# A nanobody against a Pseudomonas colicin immunity protein

The target is a colicin immunity domain-containing protein from Pseudomonas aeruginosa. Its site is a mostly helical surface that mixes aromatic, charged and small polar side chains.

Target sequence: MSKAMVDLAKQLVESKIGGSEFASKFFSQWRAERASGQLRGDDKNLGSCLSELFSLADSCVDGERVNQSDLTEVELRAEVKSTLARFKYI

Starting nanobody (VHH): EVQLVESGGGTVQPGGSLRLSCEVSGTSVSSNAVGWDRQAPGKQRELVATIYKSGLILYADSVKGRFAISRDKDKNTVYLEMNNLKPEDTAVYYCDVEYFGGPGRRYVISWGQGTQVTVSS

This is the structural model for those sequences.
């Protein structure tokens, strides 16, 4: 696992990208790292952070909520900021 | 235990259509990222399509506009509608689920046994 997805999350927090762009780019990067075998690693802090970011990216919706776990862009940015701070990336 | 069973493969002519199905047990198709990979003879496994919990769908460029992924929460089933099939689509198609589980909540991919799709004249 690389810090590229953490860097994307920082861009979301800094309002450089929106929630939809964050989710699309996050999963595109995840698929690339899956294909290259980079998702392996022993960095437990990074791994736990990316696990939570995966769930948050997968909770962002455009429009009406379908699931109770769905997040608006404002809610997503707040949750991602909280997650990065807890794992000491900001 | 997560189990995935693919069906719907077969042999078709170029330009033909097939619908693949994947019955999932042990987890929900609406709570995880689910999708399809394929592996042609002598090639690396390729990501074809993924539908995420949020409803976001990503396709490989080679299938975009021809394939459509969907899911049915009630049947806990993932589908792949394949249209305008080409010889290069010939592969074993695997259903997959990506999740975080087990000790330390590690990233895991589970695959089915696969279903053969052959596109030949």
């Amino acid at each position: 696992m690389s810090k590229a997805m953490v860097d994307l999350a920082k861009q979301l927090v800094e309002s450089k990208i929106g929630g939809s762009e964050f989710a699309s780019k996050f999963f595109s990067q995840w698929r690339a790292e899956r294909a290259s075998g980079q998702l392996r690693g022993d960095d437990k802090n990074l791994g736990s952070c990316l696990s939570e970011l995966f769930s948050l990216a997968d909770s962002c919706v455009d429009g009406e909520r379908v699931n109770q776990s769905d997040l608006t862009e404002v809610e997503l940015r707040a949750e991602v900021k909280s997650t990065l701070a807890r794992f000491k990336y900001i | 235990e997560v189990q995935l069973v693919e069906s719907g493969g077969g042999t078709v002519q170029p330009g033909g259509s097939l619908r693949l199905s994947c019955e999932v047990s042990g987890t929900s198709v609406s709570s995880n990222a689910v999708g399809w990979d394929r592996q042609a003879p002598g090639k690396q496994r390729e990501l074809v399509a993924t539908i995420y919990k949020s409803g976001l769908i990503l396709y490989a460029d080679s299938v975009k506009g021809r394939f459509a992924i969907s899911r049915d929460k009630d049947k806990n089933t993932v589908y792949l509608e394949m249209n305008n099939l080409k010889p290069e689509d010939t592969a074993v198609y695997y259903c997959d689920v990506e999740y975080f589980g087990g000790p330390g909540r590690r990233y895991v991919i589970s695959w089915g046994q696969g279903t053969q799709v052959t596109v030949s004249s």

The site includes target F27, W30 and F54, the basic R31 and R34, and the acidic D58. Below, residues belong to the binder unless marked as the target's, and numbering is sequential along each chain, with no antibody scheme. Each step applies swaps to the baseline, the best design so far. All structures and outcomes are computed, and none of these binders has been made or tested.

## The contacts around target F27, R31 and R34

Step 1 combines L56K in CDR2 with I109F in CDR3. L56 rests on target F27, and I109 on target R34. The pair is predicted to impair binding, and the model cannot place the variant reliably. Lysine may be a poor substitute for leucine against the ring, though either swap could be responsible.

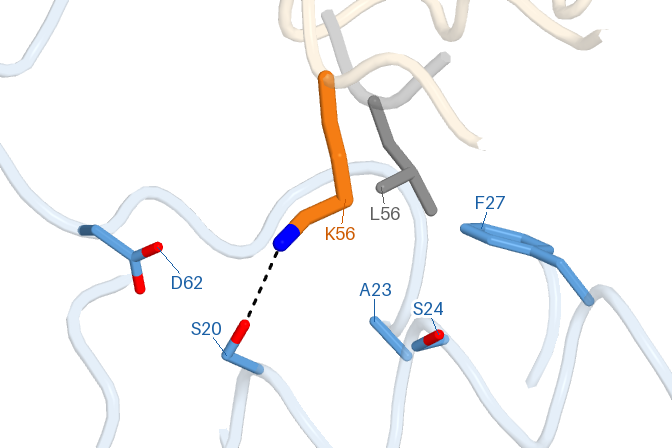
L56K near target A23, S24 and F27, with the old side chain gray, the new one orange and target residues blue. In every panel, a dashed line is a polar contact in that particular model; the text goes by what most predictions agree on, which may be fewer bonds.

Step 2 makes T50M and Y107I. T50 hydrogen-bonds to target R31, while Y107 lies against target W30 and L39. This variant is predicted to bind far worse. No dependable pose emerges, but both swaps remove a hydroxyl and one removes a ring, plausibly costing polar contact and packing together.

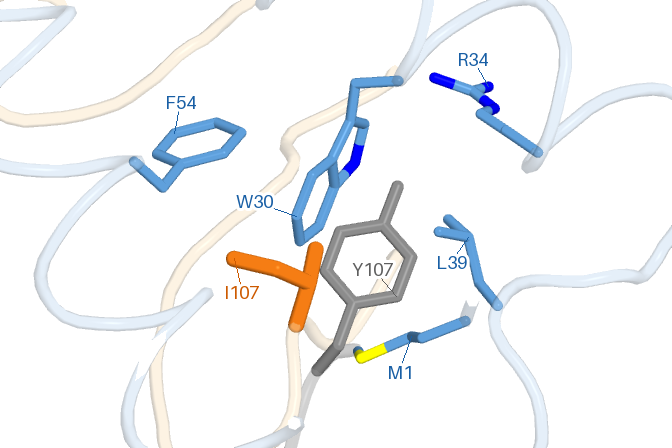
Y107I laid onto the earlier design's pose, beside target W30, R34 and L39.

Step 3 pairs R106E with I109V in CDR3. R106 has no lasting contact with the target, and I109 leans on target R34. The design outperforms the baseline in silico, and both swaps carry forward. V109 still meets target R34, and E106 stays free of steady contacts. Framework L47 gains contact with target A35, while E98 loses its hydrogen bond to target W30. A smaller side chain or a more negative loop may suit this arginine-bearing surface, but the effects are not separated.

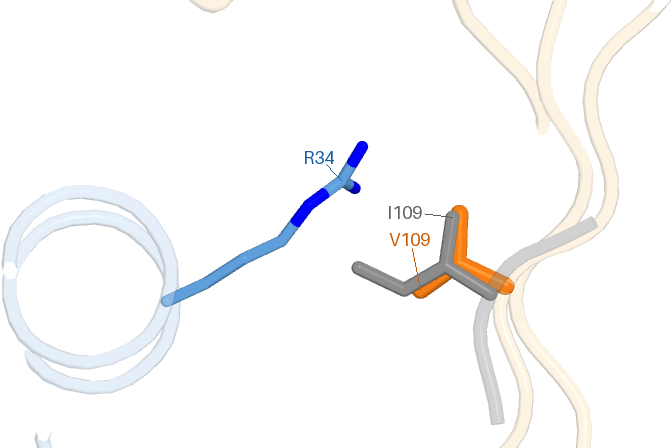
I109V beside target R34.

Step 4 introduces T50D and D96W, replacing a hydrogen-bond partner of target R31 and a salt-bridge partner of target R34, respectively. The swaps are predicted to destabilize the complex. D50 forms a salt bridge with target R31, but W96 only lies against target R34. L47 loses target R34 and A35, and Y107 loses a hydrogen bond to target W30. The new charge pair apparently cannot offset these losses.

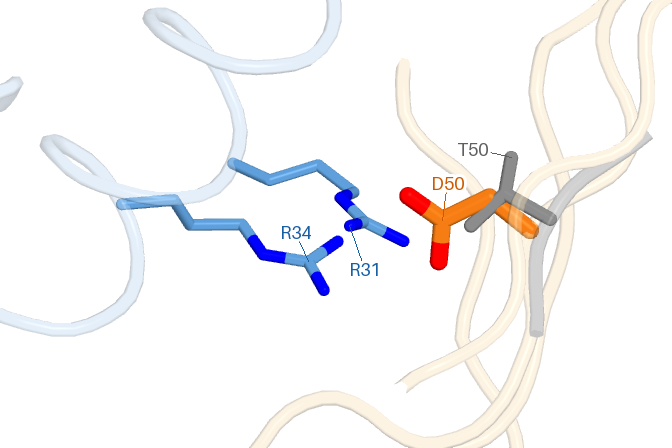
T50D beside target R31 and R34.

Step 5 puts T50D, at the target R31 contact, together with K53Y. K53 sits against target D58 and shares a backbone hydrogen bond with it. By the model, the variant is far less likely to bind, and its placement is uncertain. Removing a positive charge near the acidic target D58 may contribute.

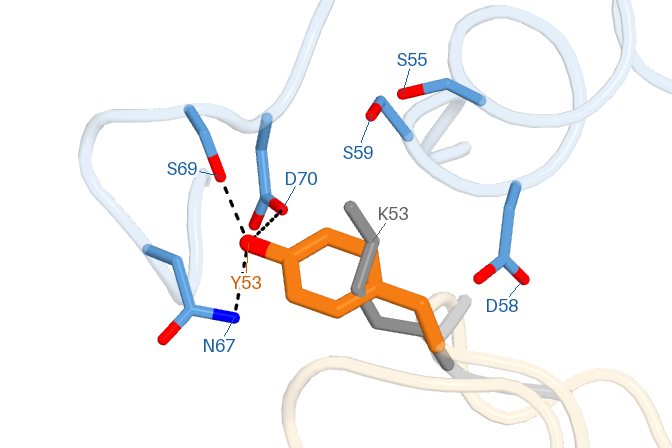
K53Y near target D58, S59 and S69.

Step 6 makes L56I and V109I, where the baseline touches target F27 and R34, respectively. The result underperforms in silico. Both contacts persist and E98 regains its hydrogen bond to target W30, so the contacts do not explain the decline.

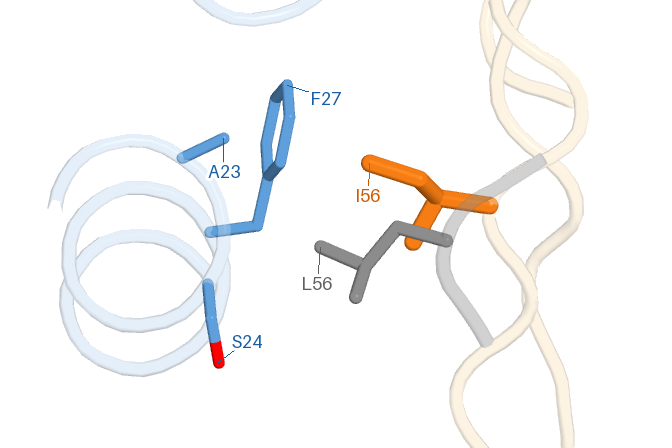
L56I beside target A23, S24 and F27.

## The aromatic contacts and the CDR2 turn

Step 7 brings in D96Y and F100Y. D96 forms a salt bridge with target R34, and F100 nestles against target W30, S51 and F54. The pair is predicted to impair binding severely, leaving no trustworthy pose. The lost charge, an extra hydroxyl in a largely aromatic patch, or both could be the cause.

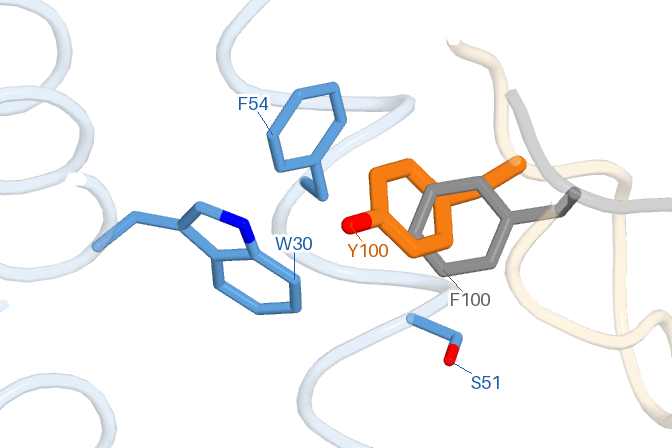
F100Y among target W30, S51 and F54.

Step 8 combines Y52N and Y107M. Y52 contacts target F27 and F54, while Y107 touches target W30 and L39 and hydrogen-bonds to the tryptophan. The variant is predicted to bind far worse. Its geometry is unresolved, but losing both rings probably removes much of the cover for the target's hydrophobic side chains.

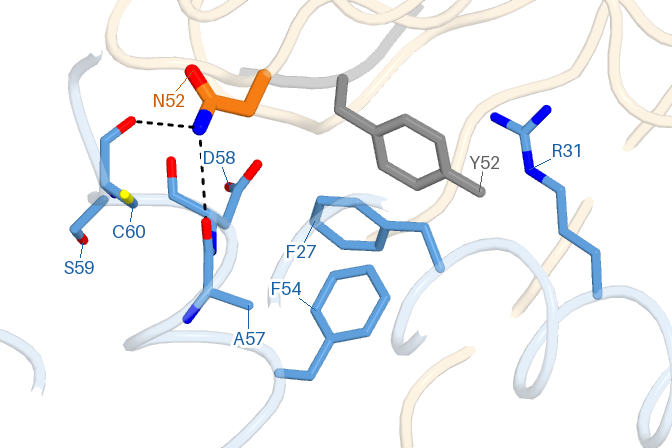
Y52N near target F27, F54 and D58.

Step 9 makes S54I and L56F in CDR2. S54 lies against target D58 with a backbone hydrogen bond, and L56 meets target F27. These swaps are predicted to destabilize the complex greatly, and the model settles on no clear arrangement. The larger side chains may crowd a turn that approaches the target closely.

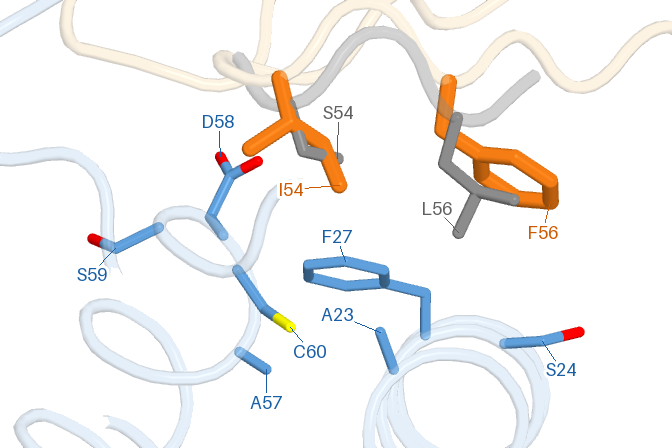
S54I and L56F near target F27, D58 and C60.

Step 10 pairs S30N in CDR1 with S54Y. S30 has no consistent target partner, whereas S54 adjoins target D58. The design underperforms by a wide margin in silico and cannot be positioned with confidence. Bulk at position 54 is again a suspect, although S30N is not ruled out.

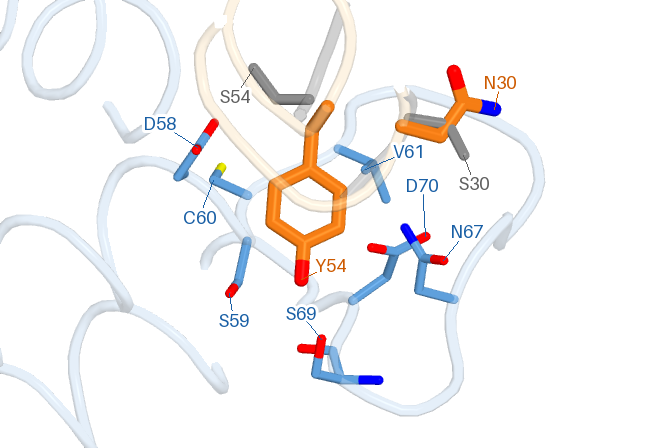
S54Y and S30N laid onto the earlier design's pose, with target D58, S59 and S69.

## CDR1 and the contacts from target F27 to F54

Step 11 is a single swap, A33P, at a CDR1 residue that only grazes target F54. It is predicted to improve binding and joins the baseline. P33 now makes fuller contact with target F54. Proline's ring probably fills a little space beside the aromatic side chain, and it may also steady the backbone.

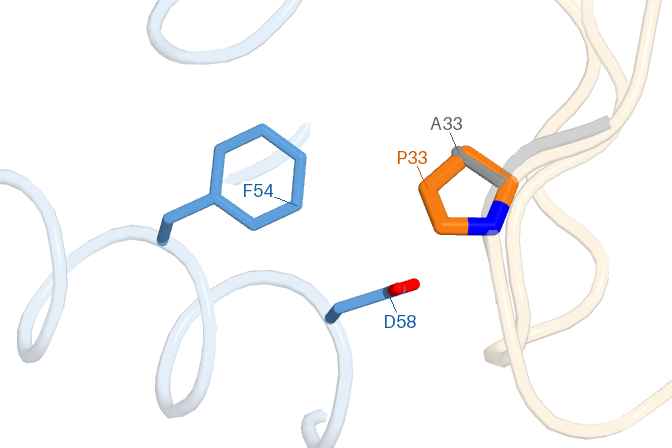
A33P beside target F54 and D58.

Step 12 introduces L58H and E98Y. L58 spans target F27 and R31, and E98 forms a salt bridge with target R34. The model finds this variant much less likely to bind and offers no reliable pose. A hydrophobic contact turns more polar just as an acidic partner disappears, and either could matter.

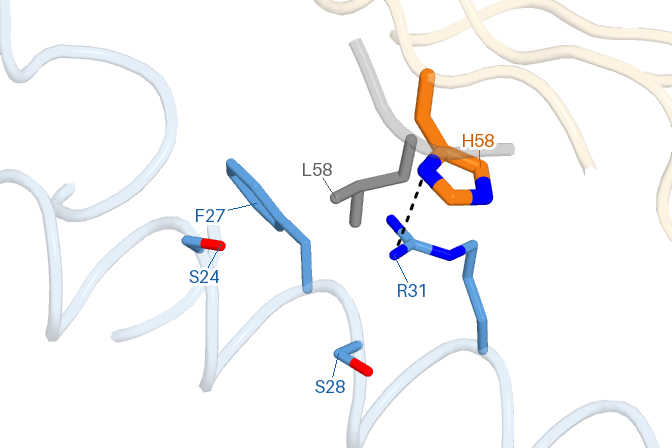
L58H near target F27, S28 and R31.

Step 13 makes L58N and Y107W. The leucine lies across target F27 and R31, and the tyrosine engages target W30 and L39. Predicted binding is far worse, with the binder's position left in doubt. Asparagine offers less nonpolar surface, and tryptophan may be unable to reproduce the tyrosine's fit and hydrogen bond.

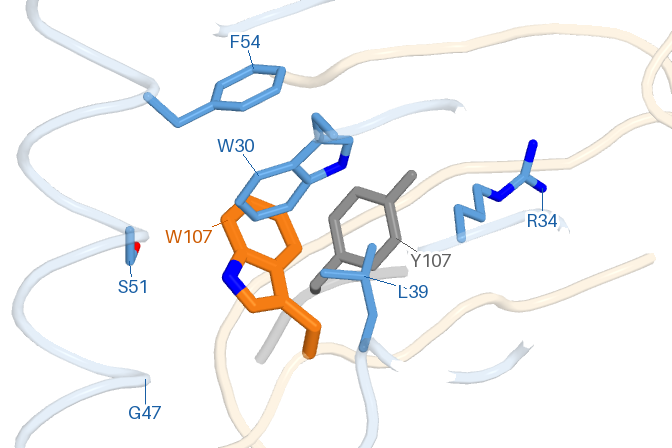
Y107W near target W30, R34 and L39.

Step 14 couples L58N, at the same target F27 and R31 contact, with Y59W. Y59 only brushes target R31. The pair is predicted to destabilize the complex sharply, and no credible pose results. L58N is the common thread with step 13, which suggests a need for hydrophobic packing here without isolating it.

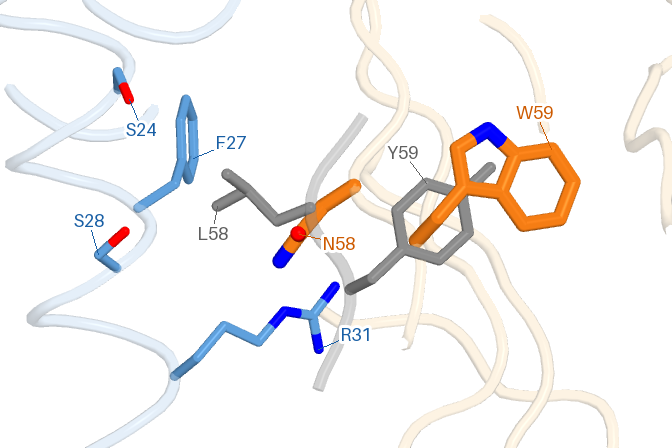
L58N and Y59W near target F27, S28 and R31.

Step 15 combines L56V, at the target F27 contact, with Y107Q, at the contact with target W30 and L39. The variant heavily underperforms in silico and lacks a well-defined pose. Valine has a shorter reach than leucine, and glutamine can hydrogen-bond but has no ring, so both may weaken packing.

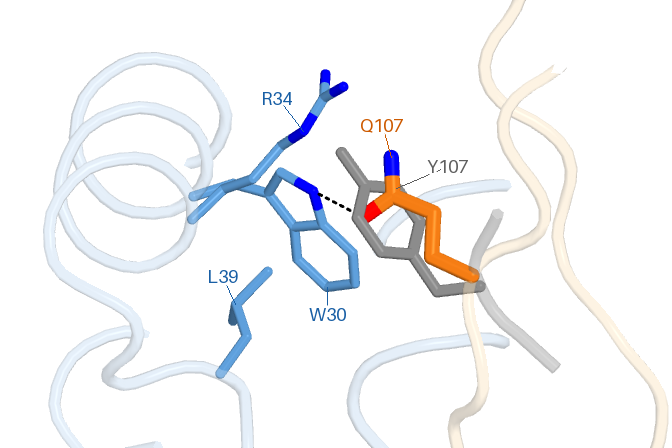
Y107Q beside target W30, R34 and L39.

Step 16 makes P33A and L56I, where the baseline rests on target F54 and F27, respectively. The swaps are predicted to impair binding greatly. A33 scarcely reaches target F54, while I56 touches target A23 and F27. Y52 trades target D58 for target F54, and K53 loses a hydrogen bond to target S69. S54 and E98 gain hydrogen bonds to target D58 and W30, respectively. Step 11 implies that losing proline explains part of the drop, and isoleucine's different branching may add to it.

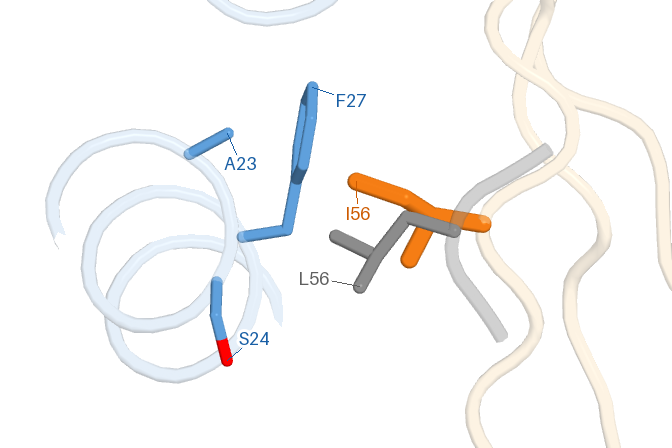
L56I with target A23, S24 and F27.

## The CDR2 and CDR3 loops

Step 17 pairs K53R with L58I. K53 contacts target D58 and hydrogen-bonds to target S59 and S69, while L58 covers target F27 and R31. Predicted binding is essentially unchanged, and the baseline stays. R53 keeps the lysine's contacts and also lies against target S59, and I58 keeps the leucine's partners. Preserving charge and hydrophobic character seems to be enough at these positions.

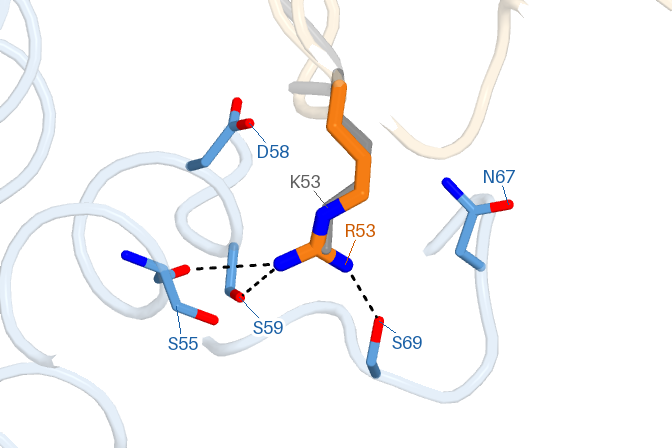
K53R near target D58, S59 and S69.

Step 18 introduces G101L and G102P, replacing CDR3 glycines that have no persistent target contact. The design is predicted to bind better and becomes the baseline. Neither new residue holds a steady contact either, but R105 now lies against target S51 and hydrogen-bonds to its backbone and side chain. Together the swaps may stiffen the loop in a shape that presents R105 to the target.

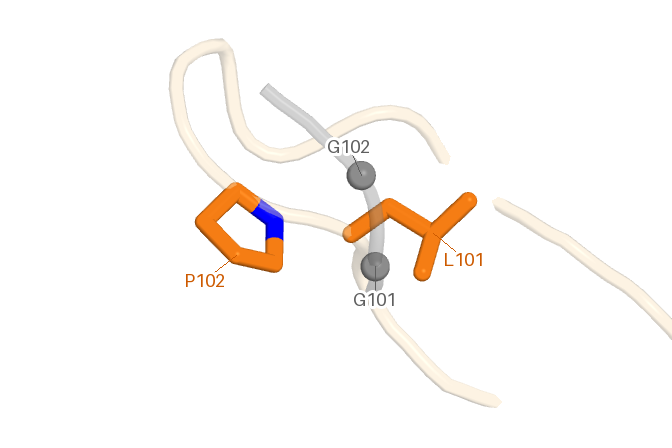
G101L and G102P, with no target residue near enough to be drawn.

## The whole interface

The best design comes from step 18 and carries A33P, G101L, G102P, R106E and I109V. It is predicted to bind far better than the starting nanobody, with moderate confidence in the modelled interface.

Final sequence: EVQLVESGGGTVQPGGSLRLSCEVSGTSVSSNPVGWDRQAPGKQRELVATIYKSGLILYADSVKGRFAISRDKDKNTVYLEMNNLKPEDTAVYYCDVEYFLPPGREYVVSWGQGTQVTVSS

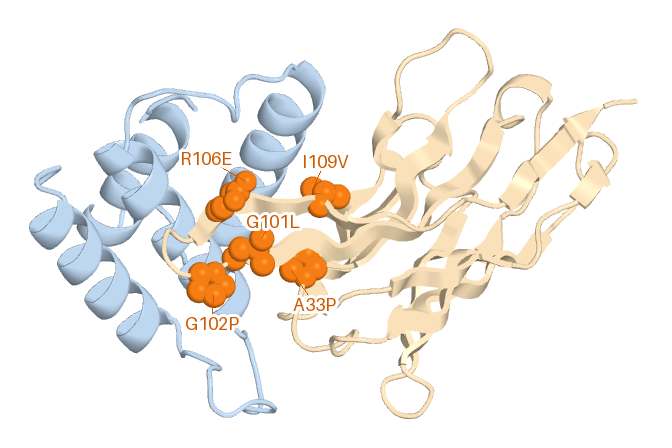
The final complex, with the target pale blue, the binder pale orange and side chains that differ from the start as orange spheres.

## What this target wants from a binder

The predictions favor hydrophobic cover for the target's aromatic residues. Y52, L56 and L58 meet target F27, F100 and Y107 meet target W30, and P33 and F100 meet target F54. Proline at 33 is the only swap with a predicted benefit shown on its own. Position 58 accepts isoleucine alongside K53R, whereas every variant that replaces L56 fares worse.

The favored polar contacts place acidic D37, D96 and E98 around target R34, with L47 and V109 alongside, and T50 at target R31. Near target D58, the model prefers lysine or arginine at 53 and a small serine at 54. It also favors a CDR3 that brings R105 to target S51 and S55, which residues outside the interface appear to influence.

The predictions argue against replacing the acids at 96 and 98 with aromatics, enlarging position 54, making position 58 polar, or altering the rings at 52, 100 and 107. These cautions all come from paired swaps, so each position's share remains an inference.